Designing a nanobody against a cupin domain protein from Bacilli

The starting design was a 116-residue nanobody that sat on its target, a cupin type-2 domain-containing protein from Bacilli, mainly through its CDR3 loop. None of these designs was made or assayed, so both structures and binding effects are predictions.

Target sequence: MIEKDLNQSTIFPIGEKIDNDYFVGDAYLSMLTTQSNPIGNVTFAPNARNNWHTHEGGQILLVIGGEGYYQEEGKVAQRLKAGDVVEIAAGIKHWHGAASDSWFVHLAIVRDPSKGDTTWLEPVSESQYQEANQSK

Starting nanobody: QVQLQESGGGLVQAGGSLRLSCAASGNTISYYVVGWYRQAPGKEREFVAGIGDGETNYADSVKGRFTISRDNAKNTVYLQMNSLKPEDTAVYYCAARHYILSIRYWGQGTQVTVSS

Modelled complex:
């Protein structure tokens, strides 16, 4: 059962389902801290991902479970696994989410809390997502 | 998602005080940076005050007169407005931006009218 497989990454609670238009598929968020640099635990079901977006203040992802992808506009998607760190520069258009065959769990760290805006853009199309899943 | 409902507006004479409330439902207000904004007729909406985790910020025009605060137990943010001036007349809006998701939600506004 996929939820039992997630138990290997139960360092933090799965939290509540994200209910907005900027995510495809099921994703969950547990707020861990809101001090200084807010941190959330984000969990994506297989095939789930967020839309293309930018962070005004950048973001740091710490992968703690499963496998997923990170992709910047114009670059090849990078497959991620537990232990990987992604440092997302301010203003870089990107997306991230689970691989088609795995749940994906990462911490999201607000890098510069004074610059908290995210610009949410278009969904990652099915063809873009399928292409990303061919990356090793 | 969070829904925001402002209250506490009304008519007050210059030099008086009002306390605005922004009651949140549907999610915990402490997951958001919350701010008050205002819009006078014919003007652009402008920032008034904001509150995050232990941090407050104020527009220069209200600093020293307005105080923003948060009561997590009541899931509510307040704006205490003292020494009110006619130029404070506006519709006051509460807005909340999620720390991680950065999605911004707005209340419907409450009218504050300061008579000279």
């Amino acid at each position: 059962m996929i939820e039992k497989d997630l138990n290997q990454s139960t360092i933090f609670p799965i939290g509540e389902k994200i209910d907005n238009d900027y995510f495809v598929g099921d994703a969950y968020l547990s707020m861990l801290t809101t001090q200084s640099n807010p941190i959330g635990n984000v969990t994506f079901a297989p095939n789930a991902r967020n839309n293309w977006h930018t962070h005004e203040g950048g973001q740091i992802l710490l992968v703690i479970g499963g496998e997923g992808y990170y992709q910047e506009e114009g670059k090849v998607a990078q497959r991620l696994k537990a232990g990987d760190v992604v440092e997302i520069a301010a203003g870089i258009k990107h997306w991230h989410g689970a691989a088609s065959d795995s749940w994906f769990v990462h911490l999201a760290i607000v890098r510069d809390p004074s610059k908290g805006d995210t610009t949410w853009l278009e969904p990652v199309s099915e063809s873009q997502y399928q292409e990303a899943n061919q990356s090793k | 998602q969070v829904q925001l409902q402002e209250s506490g507006g009304g008519l007050v004479q210059a030099g008086g005080s009002l306390r605005l409330s922004c009651a949140a439902s549907g999610n915990t207000i402490s997951y958001y940076v919350v701010g008050w904004y205002r819009q006078a007729p014919g003007k652009e909406r402008e920032f008034v005050a904001g509150i995050g985790d232990g941090e407050t910020n104020y527009a220069d025009s209200v600093k020293g007169r307005f105080t923003i605060s948060r009561d997590n137990a009541k899931n509510t943010v307040y704006l205490q407005m003292n020494s009110l001036k006619p130029e404070d007349t506006a519709v006051y809006y509460c807005a909340a931006r999620h720390y991680i998701l950065s999605i911004r939600y707005w209340g419907q506004g409450t009218q504050v009218t300061v008579s000279s």

Residues are numbered sequentially along each chain, not by an antibody scheme. The binder's Tyr99, Ile100, Leu101 and Ile103 lay across a largely hydrophobic target surface that included Ile18, Tyr22, Phe23, Leu29, Met31 and Pro38. Beside them, the binder's Arg97, Ser102 and Arg104 made polar contacts with the target's Gly116, Asp117 and Thr118. Outside CDR3, binder Tyr31 met target Met31, and binder Asp53 met target Thr34 and Gln35.

Each trial altered the parent, meaning the best design so far, and a variant replaced it only if predicted to be better. All substitutions are in the binder.

Trial 1. Ile100Val shortened a CDR3 side chain that touched the target's Leu29, Met31, Pro38, Ile39 and Gly40. For binding, this was predicted to be detrimental. Valine kept only the Met31 contact. It is just one carbon smaller than isoleucine, so the position probably needed reach as well as hydrophobicity.

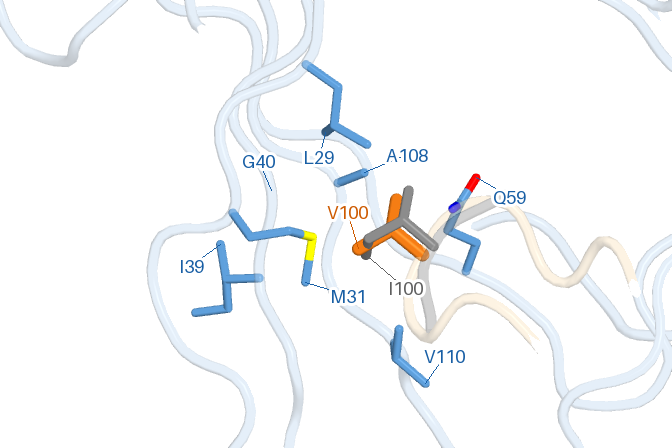
Ile100Val near target Leu29, Met31, Ile39 and Gly40, with the old side chain gray, the new one orange and target residues blue. Each close-up shows one of several predicted models, with close polar atoms joined by dashes; the text follows the consensus of the predictions, so the two can differ.

Trial 2. Ser30Tyr enlarged a CDR1 residue that only grazed the target's Thr34. With tyrosine introduced, predicted binding held about steady, and the parent stayed. Tyr30 formed a hydrogen bond to Thr34, but such a bond at an interface's edge may do little more than replace one to water.

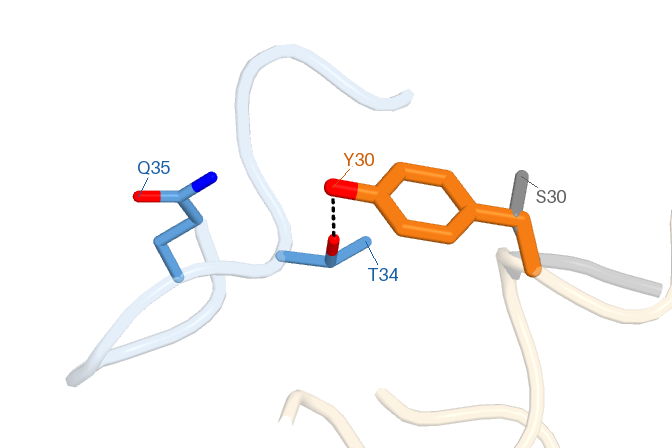
Ser30Tyr beside target Thr34 and Gln35.

Trial 3. Tyr99Asp put an acid in place of a CDR3 ring that rested on the target's Thr34 and Pro38. The variant was predicted to bind far more loosely than the parent and could not be placed reliably on the target. A short, charged side chain would probably cover this surface poorly and be costly to strip of water.

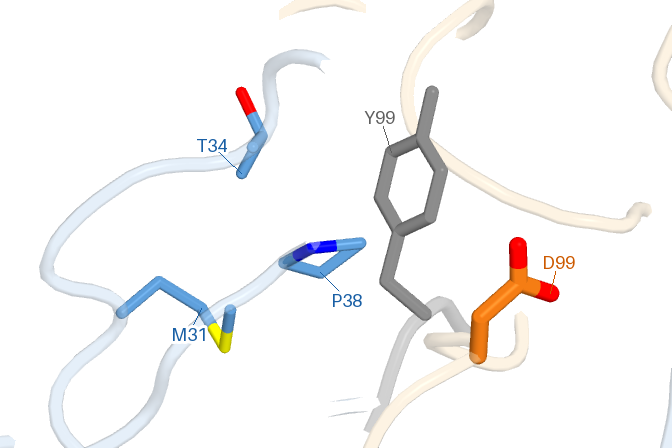
Tyr99Asp with target Met31, Thr34 and Pro38.

Trial 4. Leu101Asn altered the CDR3 residue that nestled against the target's Ile18, Phe23 and Leu29 while its backbone hydrogen-bonded to Trp120. There was reason to expect much weaker binding, and no dependable binding arrangement emerged. Asparagine is close to leucine in size, so the likely problem was a polar amide among nonpolar neighbors.

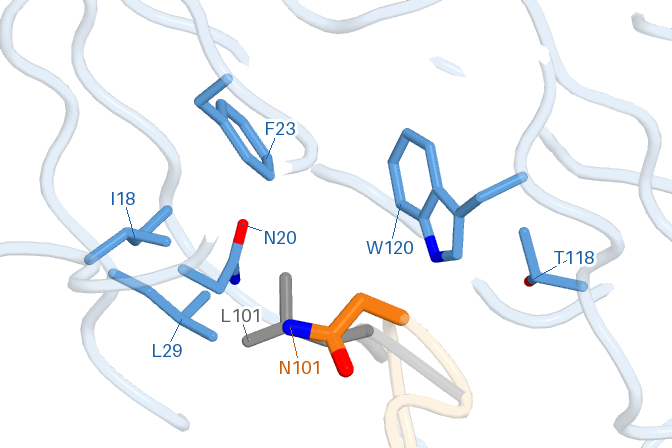
Leu101Asn among target Ile18, Phe23, Leu29 and Trp120.

Trial 5. Ser102Thr and Ile103Phe came together in CDR3. Ser102 had hydrogen-bonded to the target's Thr118 and Gly116 backbone, and Ile103 had leaned on the target's Asn20 and Tyr22. The pair weakened predicted binding and left the binder's placement uncertain. Both add bulk, so crowding was plausible, but neither could be singled out.

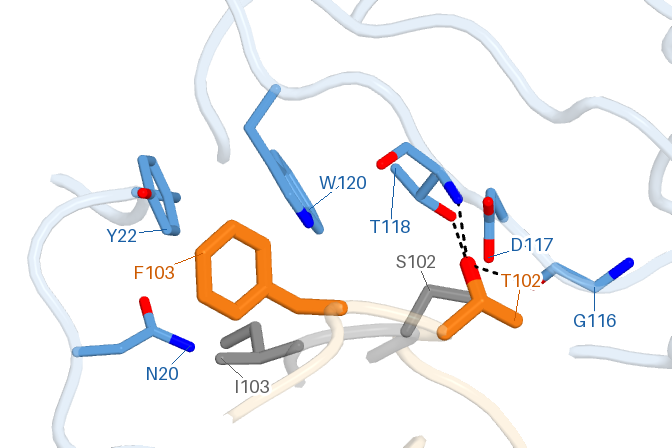
Ser102Thr and Ile103Phe with target Asn20, Tyr22, Gly116 and Thr118.

Trial 6. Leu101Ile and Ser102Pro changed both the leucine against target Ile18, Phe23 and Leu29 and the serine bonded to target Gly116 and Thr118. Together they were computed to be harmful to binding, with no trustworthy model of the complex. Isoleucine branches closer to the backbone, while proline restricts it and lacks serine's hydroxyl and backbone NH. Either could have disturbed the loop.

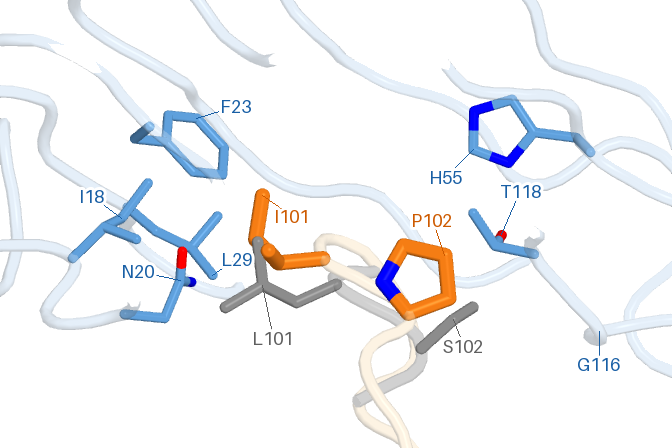
Leu101Ile and Ser102Pro near target Phe23, Leu29, Gly116 and Thr118.

Trial 7. Thr28Pro changed a CDR1 residue with no consistent target contact, and Asp53Ala trimmed a CDR2 residue that touched the target's Thr34 and Gln35 and hydrogen-bonded to the Gln35 backbone. With both introduced, predicted binding tightened, and this variant became the parent. Pro28 likewise made no lasting contact, while Ala53 now touched the target's Pro113. Removing a partly buried charge or stiffening CDR1 might have helped, but the two were never separated.

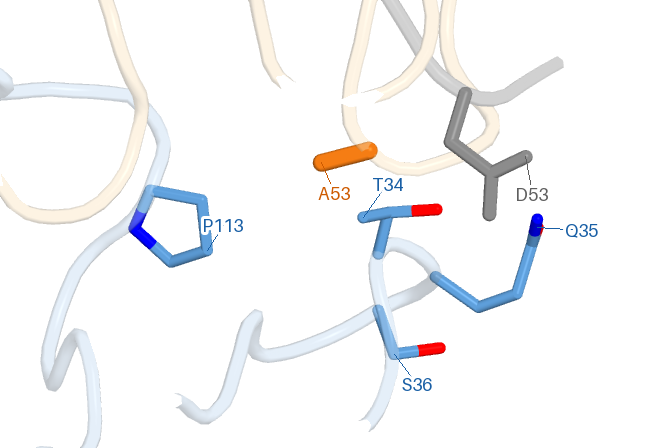
Asp53Ala with target Thr34, Gln35, Ser36 and Pro113.

Trial 8. Arg104Lys swapped one positive residue for another at the end of CDR3, where arginine formed a salt bridge with the target's Asp117. The variant was predicted to be about on par with the parent, which was kept. Lysine held no regular contact with the target, suggesting that this bridge contributed little.

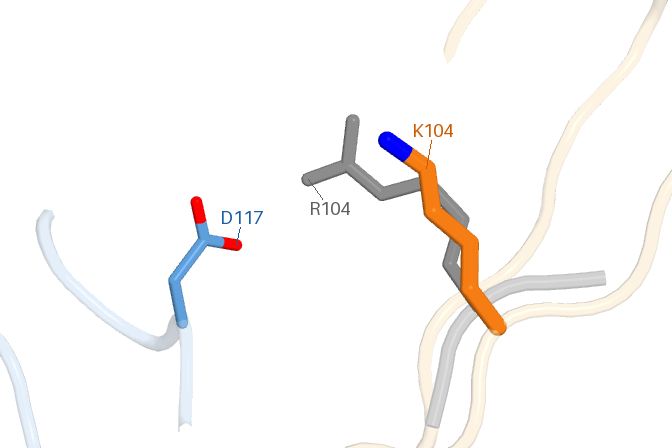
Arg104Lys beside target Asp117.

Trial 9. Tyr31Ile replaced a CDR1 ring lying on the target's Met31 and Thr34. Arg97Tyr accompanied it, replacing a CDR3 residue that hydrogen-bonded to the target's Gly116 backbone and formed a salt bridge with Asp117. The expectation was for far weaker binding, and the binder found no convincing position. A rigid ring may have fitted badly where the long, flexible arginine had been, though a role for isoleucine could not be excluded.

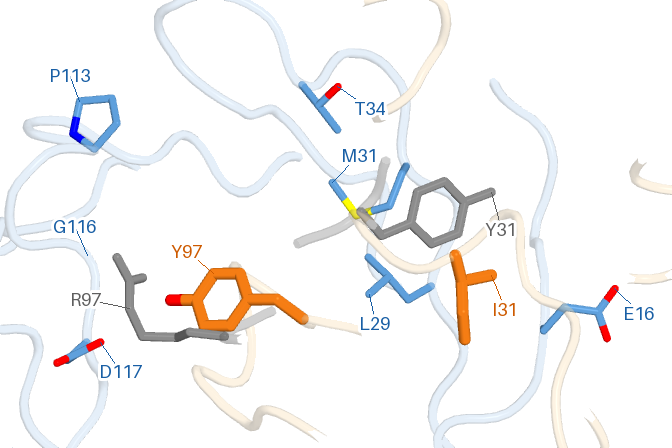
Arg97Tyr and Tyr31Ile with target Met31, Thr34, Gly116 and Asp117.

Trial 10. Tyr31Trp placed a larger ring at the binder position touching target Met31 and Thr34. It left predicted binding much as it was and was not carried forward. Tryptophan kept the Met31 contact but not Thr34, and binder Ile103 lost touch with target Asn20. The extra ring area apparently found nothing useful to cover.

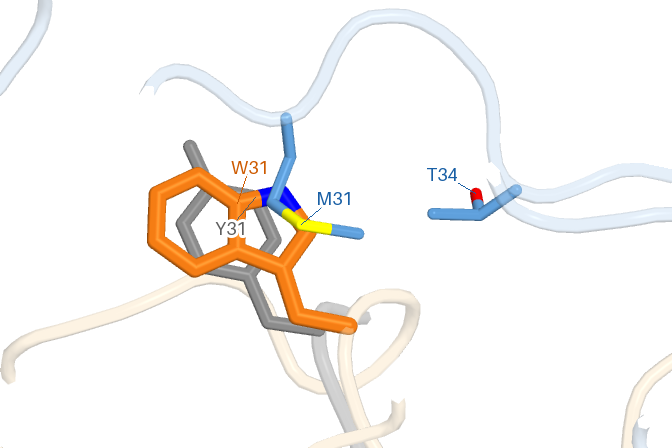
Tyr31Trp next to target Met31 and Thr34.

Trial 11. Leu101Phe put an aromatic ring where leucine met the target's Ile18, Phe23 and Leu29. As far as predicted binding went, it was neutral, and leucine stayed. Phenylalanine kept those contacts and the backbone hydrogen bond to target Trp120, although binder His98 lost its contact with target Met31. Set beside the asparagine result, this suggested that nonpolar character mattered more here than exact size.

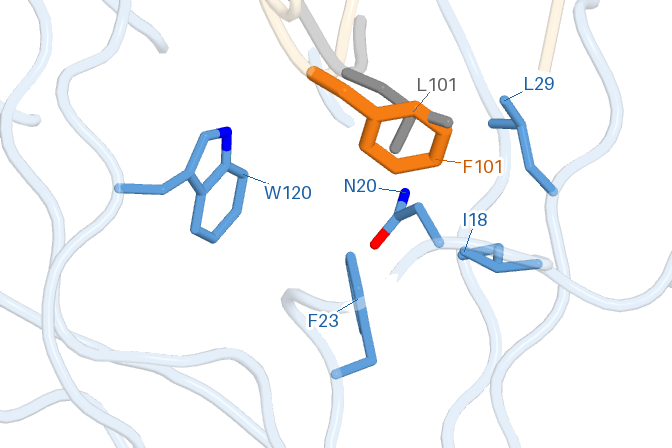
Leu101Phe among target Ile18, Phe23, Leu29 and Trp120.

Trial 12. Ile100Thr and Ser102Asp were combined. In this parent, Ile100 touched the target's Leu29, Met31, Gly40 and Ala108, and Ser102 bonded to the target's Gly116 and Thr118. Introducing both gave far looser predicted binding and no reliable complex. Threonine is as short as the valine tried earlier and more polar, while aspartate would bring negative charge near target Asp117. Either or both could have been responsible.

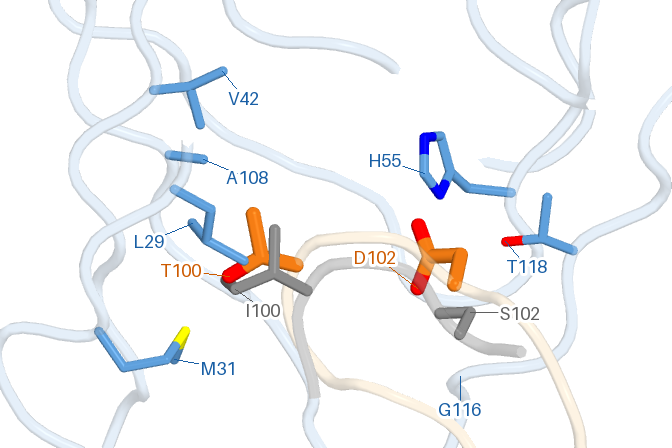
Ile100Thr and Ser102Asp near target Leu29, Met31, Ala108, Gly116 and Thr118.

Trial 13. Tyr31Phe and His98Met altered a CDR1 and a CDR3 residue that both touched the target's Met31, with the tyrosine also reaching Thr34. This variant was modelled as binding much more loosely than the parent, and its position on the target was unresolved. Histidine's ring may have supported the shape of CDR3 in a way that flexible methionine could not, but this trial alone could not assign the loss.

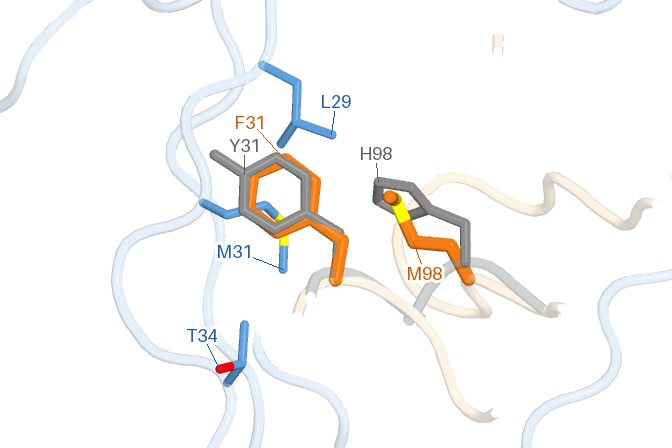
Tyr31Phe and His98Met near target Leu29, Met31 and Thr34, with the variant laid onto the earlier design's pose.

Trial 14. Tyr31Asn exchanged the ring against target Met31 and Thr34 for a small amide. Binding was expected to be neither clearly stronger nor weaker, so the parent stood. Asparagine still touched Met31, though not Thr34. An aromatic ring therefore seemed unnecessary at this binder position.

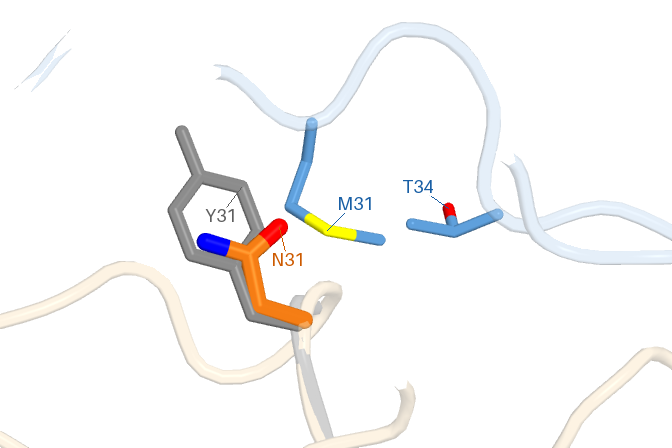
Tyr31Asn next to target Met31 and Thr34.

Trial 15. Tyr31Phe, now alone, removed the hydroxyl from the residue touching target Met31 and Thr34. Predicted binding was left essentially unchanged, and tyrosine was retained. Phenylalanine kept only the Met31 contact, as tryptophan and asparagine had. This pointed to His98Met, alone or in combination, as the likely cause of the loss in trial 13.

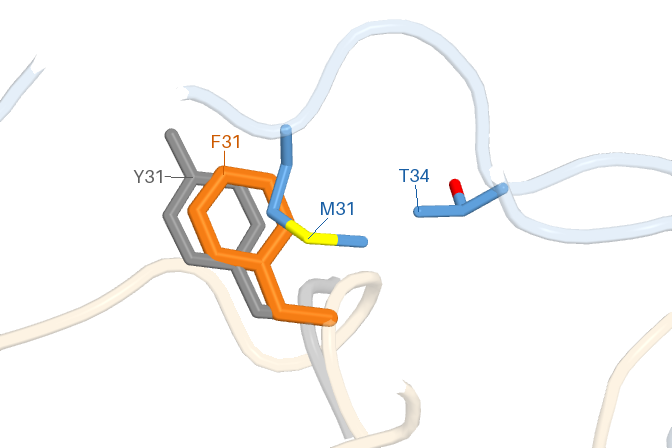
Tyr31Phe next to target Met31 and Thr34.

Trial 16. Tyr99Leu put a branched aliphatic side chain in place of the ring on target Thr34 and Pro38. It was predicted to be beneficial for binding, and the variant became the parent. Leucine kept both contacts and added target Met31. Binder Ile100 regained target Pro38, and binder Ala53 exchanged target Pro113 for Gln35. The more compact hydrophobic residue probably let the loop settle more snugly.

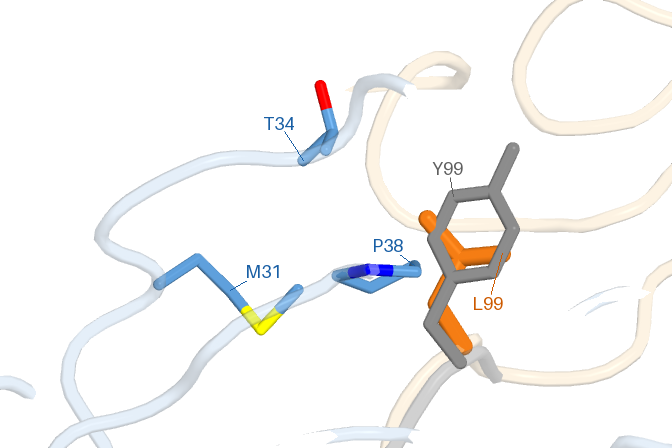
Tyr99Leu with target Met31, Thr34 and Pro38.

Trial 17. Leu99Gly removed the side chain that lay against the target's Met31, Thr34 and Pro38. With glycine there, predicted binding became far looser. The residue only brushed target Pro38 and Val110, probably leaving a gap and a floppier loop. Together with the aspartate result, this argued that the position needed nonpolar bulk.

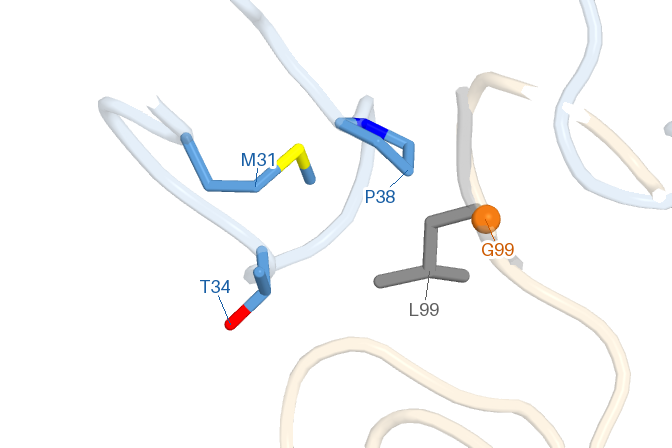
Leu99Gly with target Met31, Thr34 and Pro38.

Trial 18. Glu55Leu changed a CDR2 residue that had no persistent target contact. The variant was predicted to bind far more tightly than the parent and replaced it. Leucine settled against the target's Pro113 and Ser114, and binder Ser102 gained a hydrogen bond to target Asp117. Binder Ala53 lost target Gln35, while binder Arg97 lost its packing against target Gly116 and its salt bridge to Asp117. The new nonpolar contact probably outweighed those losses, perhaps helped by removing a negative charge facing an acidic target.

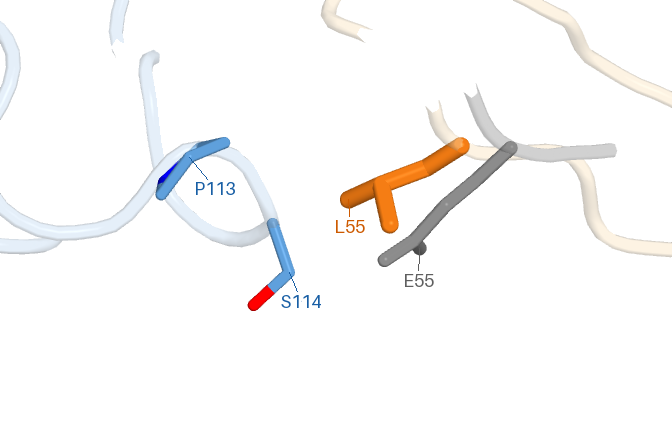
Glu55Leu beside target Pro113 and Ser114.

That variant was the best overall, carrying Thr28Pro, Asp53Ala, Glu55Leu and Tyr99Leu. It was predicted to bind far better than the starting design, with a confidently modelled interface.

Final nanobody: QVQLQESGGGLVQAGGSLRLSCAASGNPISYYVVGWYRQAPGKEREFVAGIGAGLTNYADSVKGRFTISRDNAKNTVYLQMNSLKPEDTAVYYCAARHLILSIRYWGQGTQVTVSS

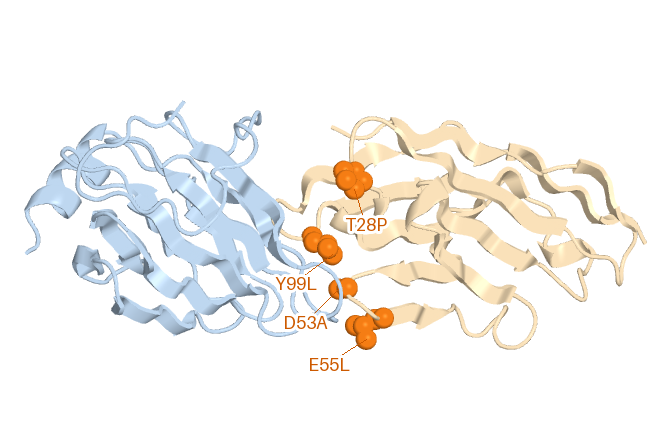
The final complex, with the target pale blue, the binder pale orange and side chains that differ from the start as orange spheres.

For this target, the predictions favored a hydrophobic CDR3 core. Binder position 99 did best with leucine against target Met31, Thr34 and Pro38. Position 100 needed isoleucine's reach toward target Leu29, Met31 and Pro38, and position 101 accepted leucine or phenylalanine against target Ile18, Phe23 and Leu29. Aspartate or glycine at 99, valine at 100 and asparagine at 101 were the substitutions to avoid.

The predictions also favored leaving the binder's Arg97, His98, Ser102 and Ile103 in place, although these were changed only in pairs. In the final design, Arg97 and Ser102 hydrogen-bonded along the target's Gly116 to Thr118 stretch, His98 touched target Met31, and Ile103 met target Asn20 and Tyr22.

In CDR2, they favored leucine over glutamate at 55, covering target Pro113 and Ser114. Alanine at 53, finally resting on target Pro38, was supported only together with proline at 28. Binder positions 30, 31 and 104 tolerated the single substitutions tried. Overall, the predictions rewarded well-fitted nonpolar contact more than hydrogen bonds or salt bridges at the rim.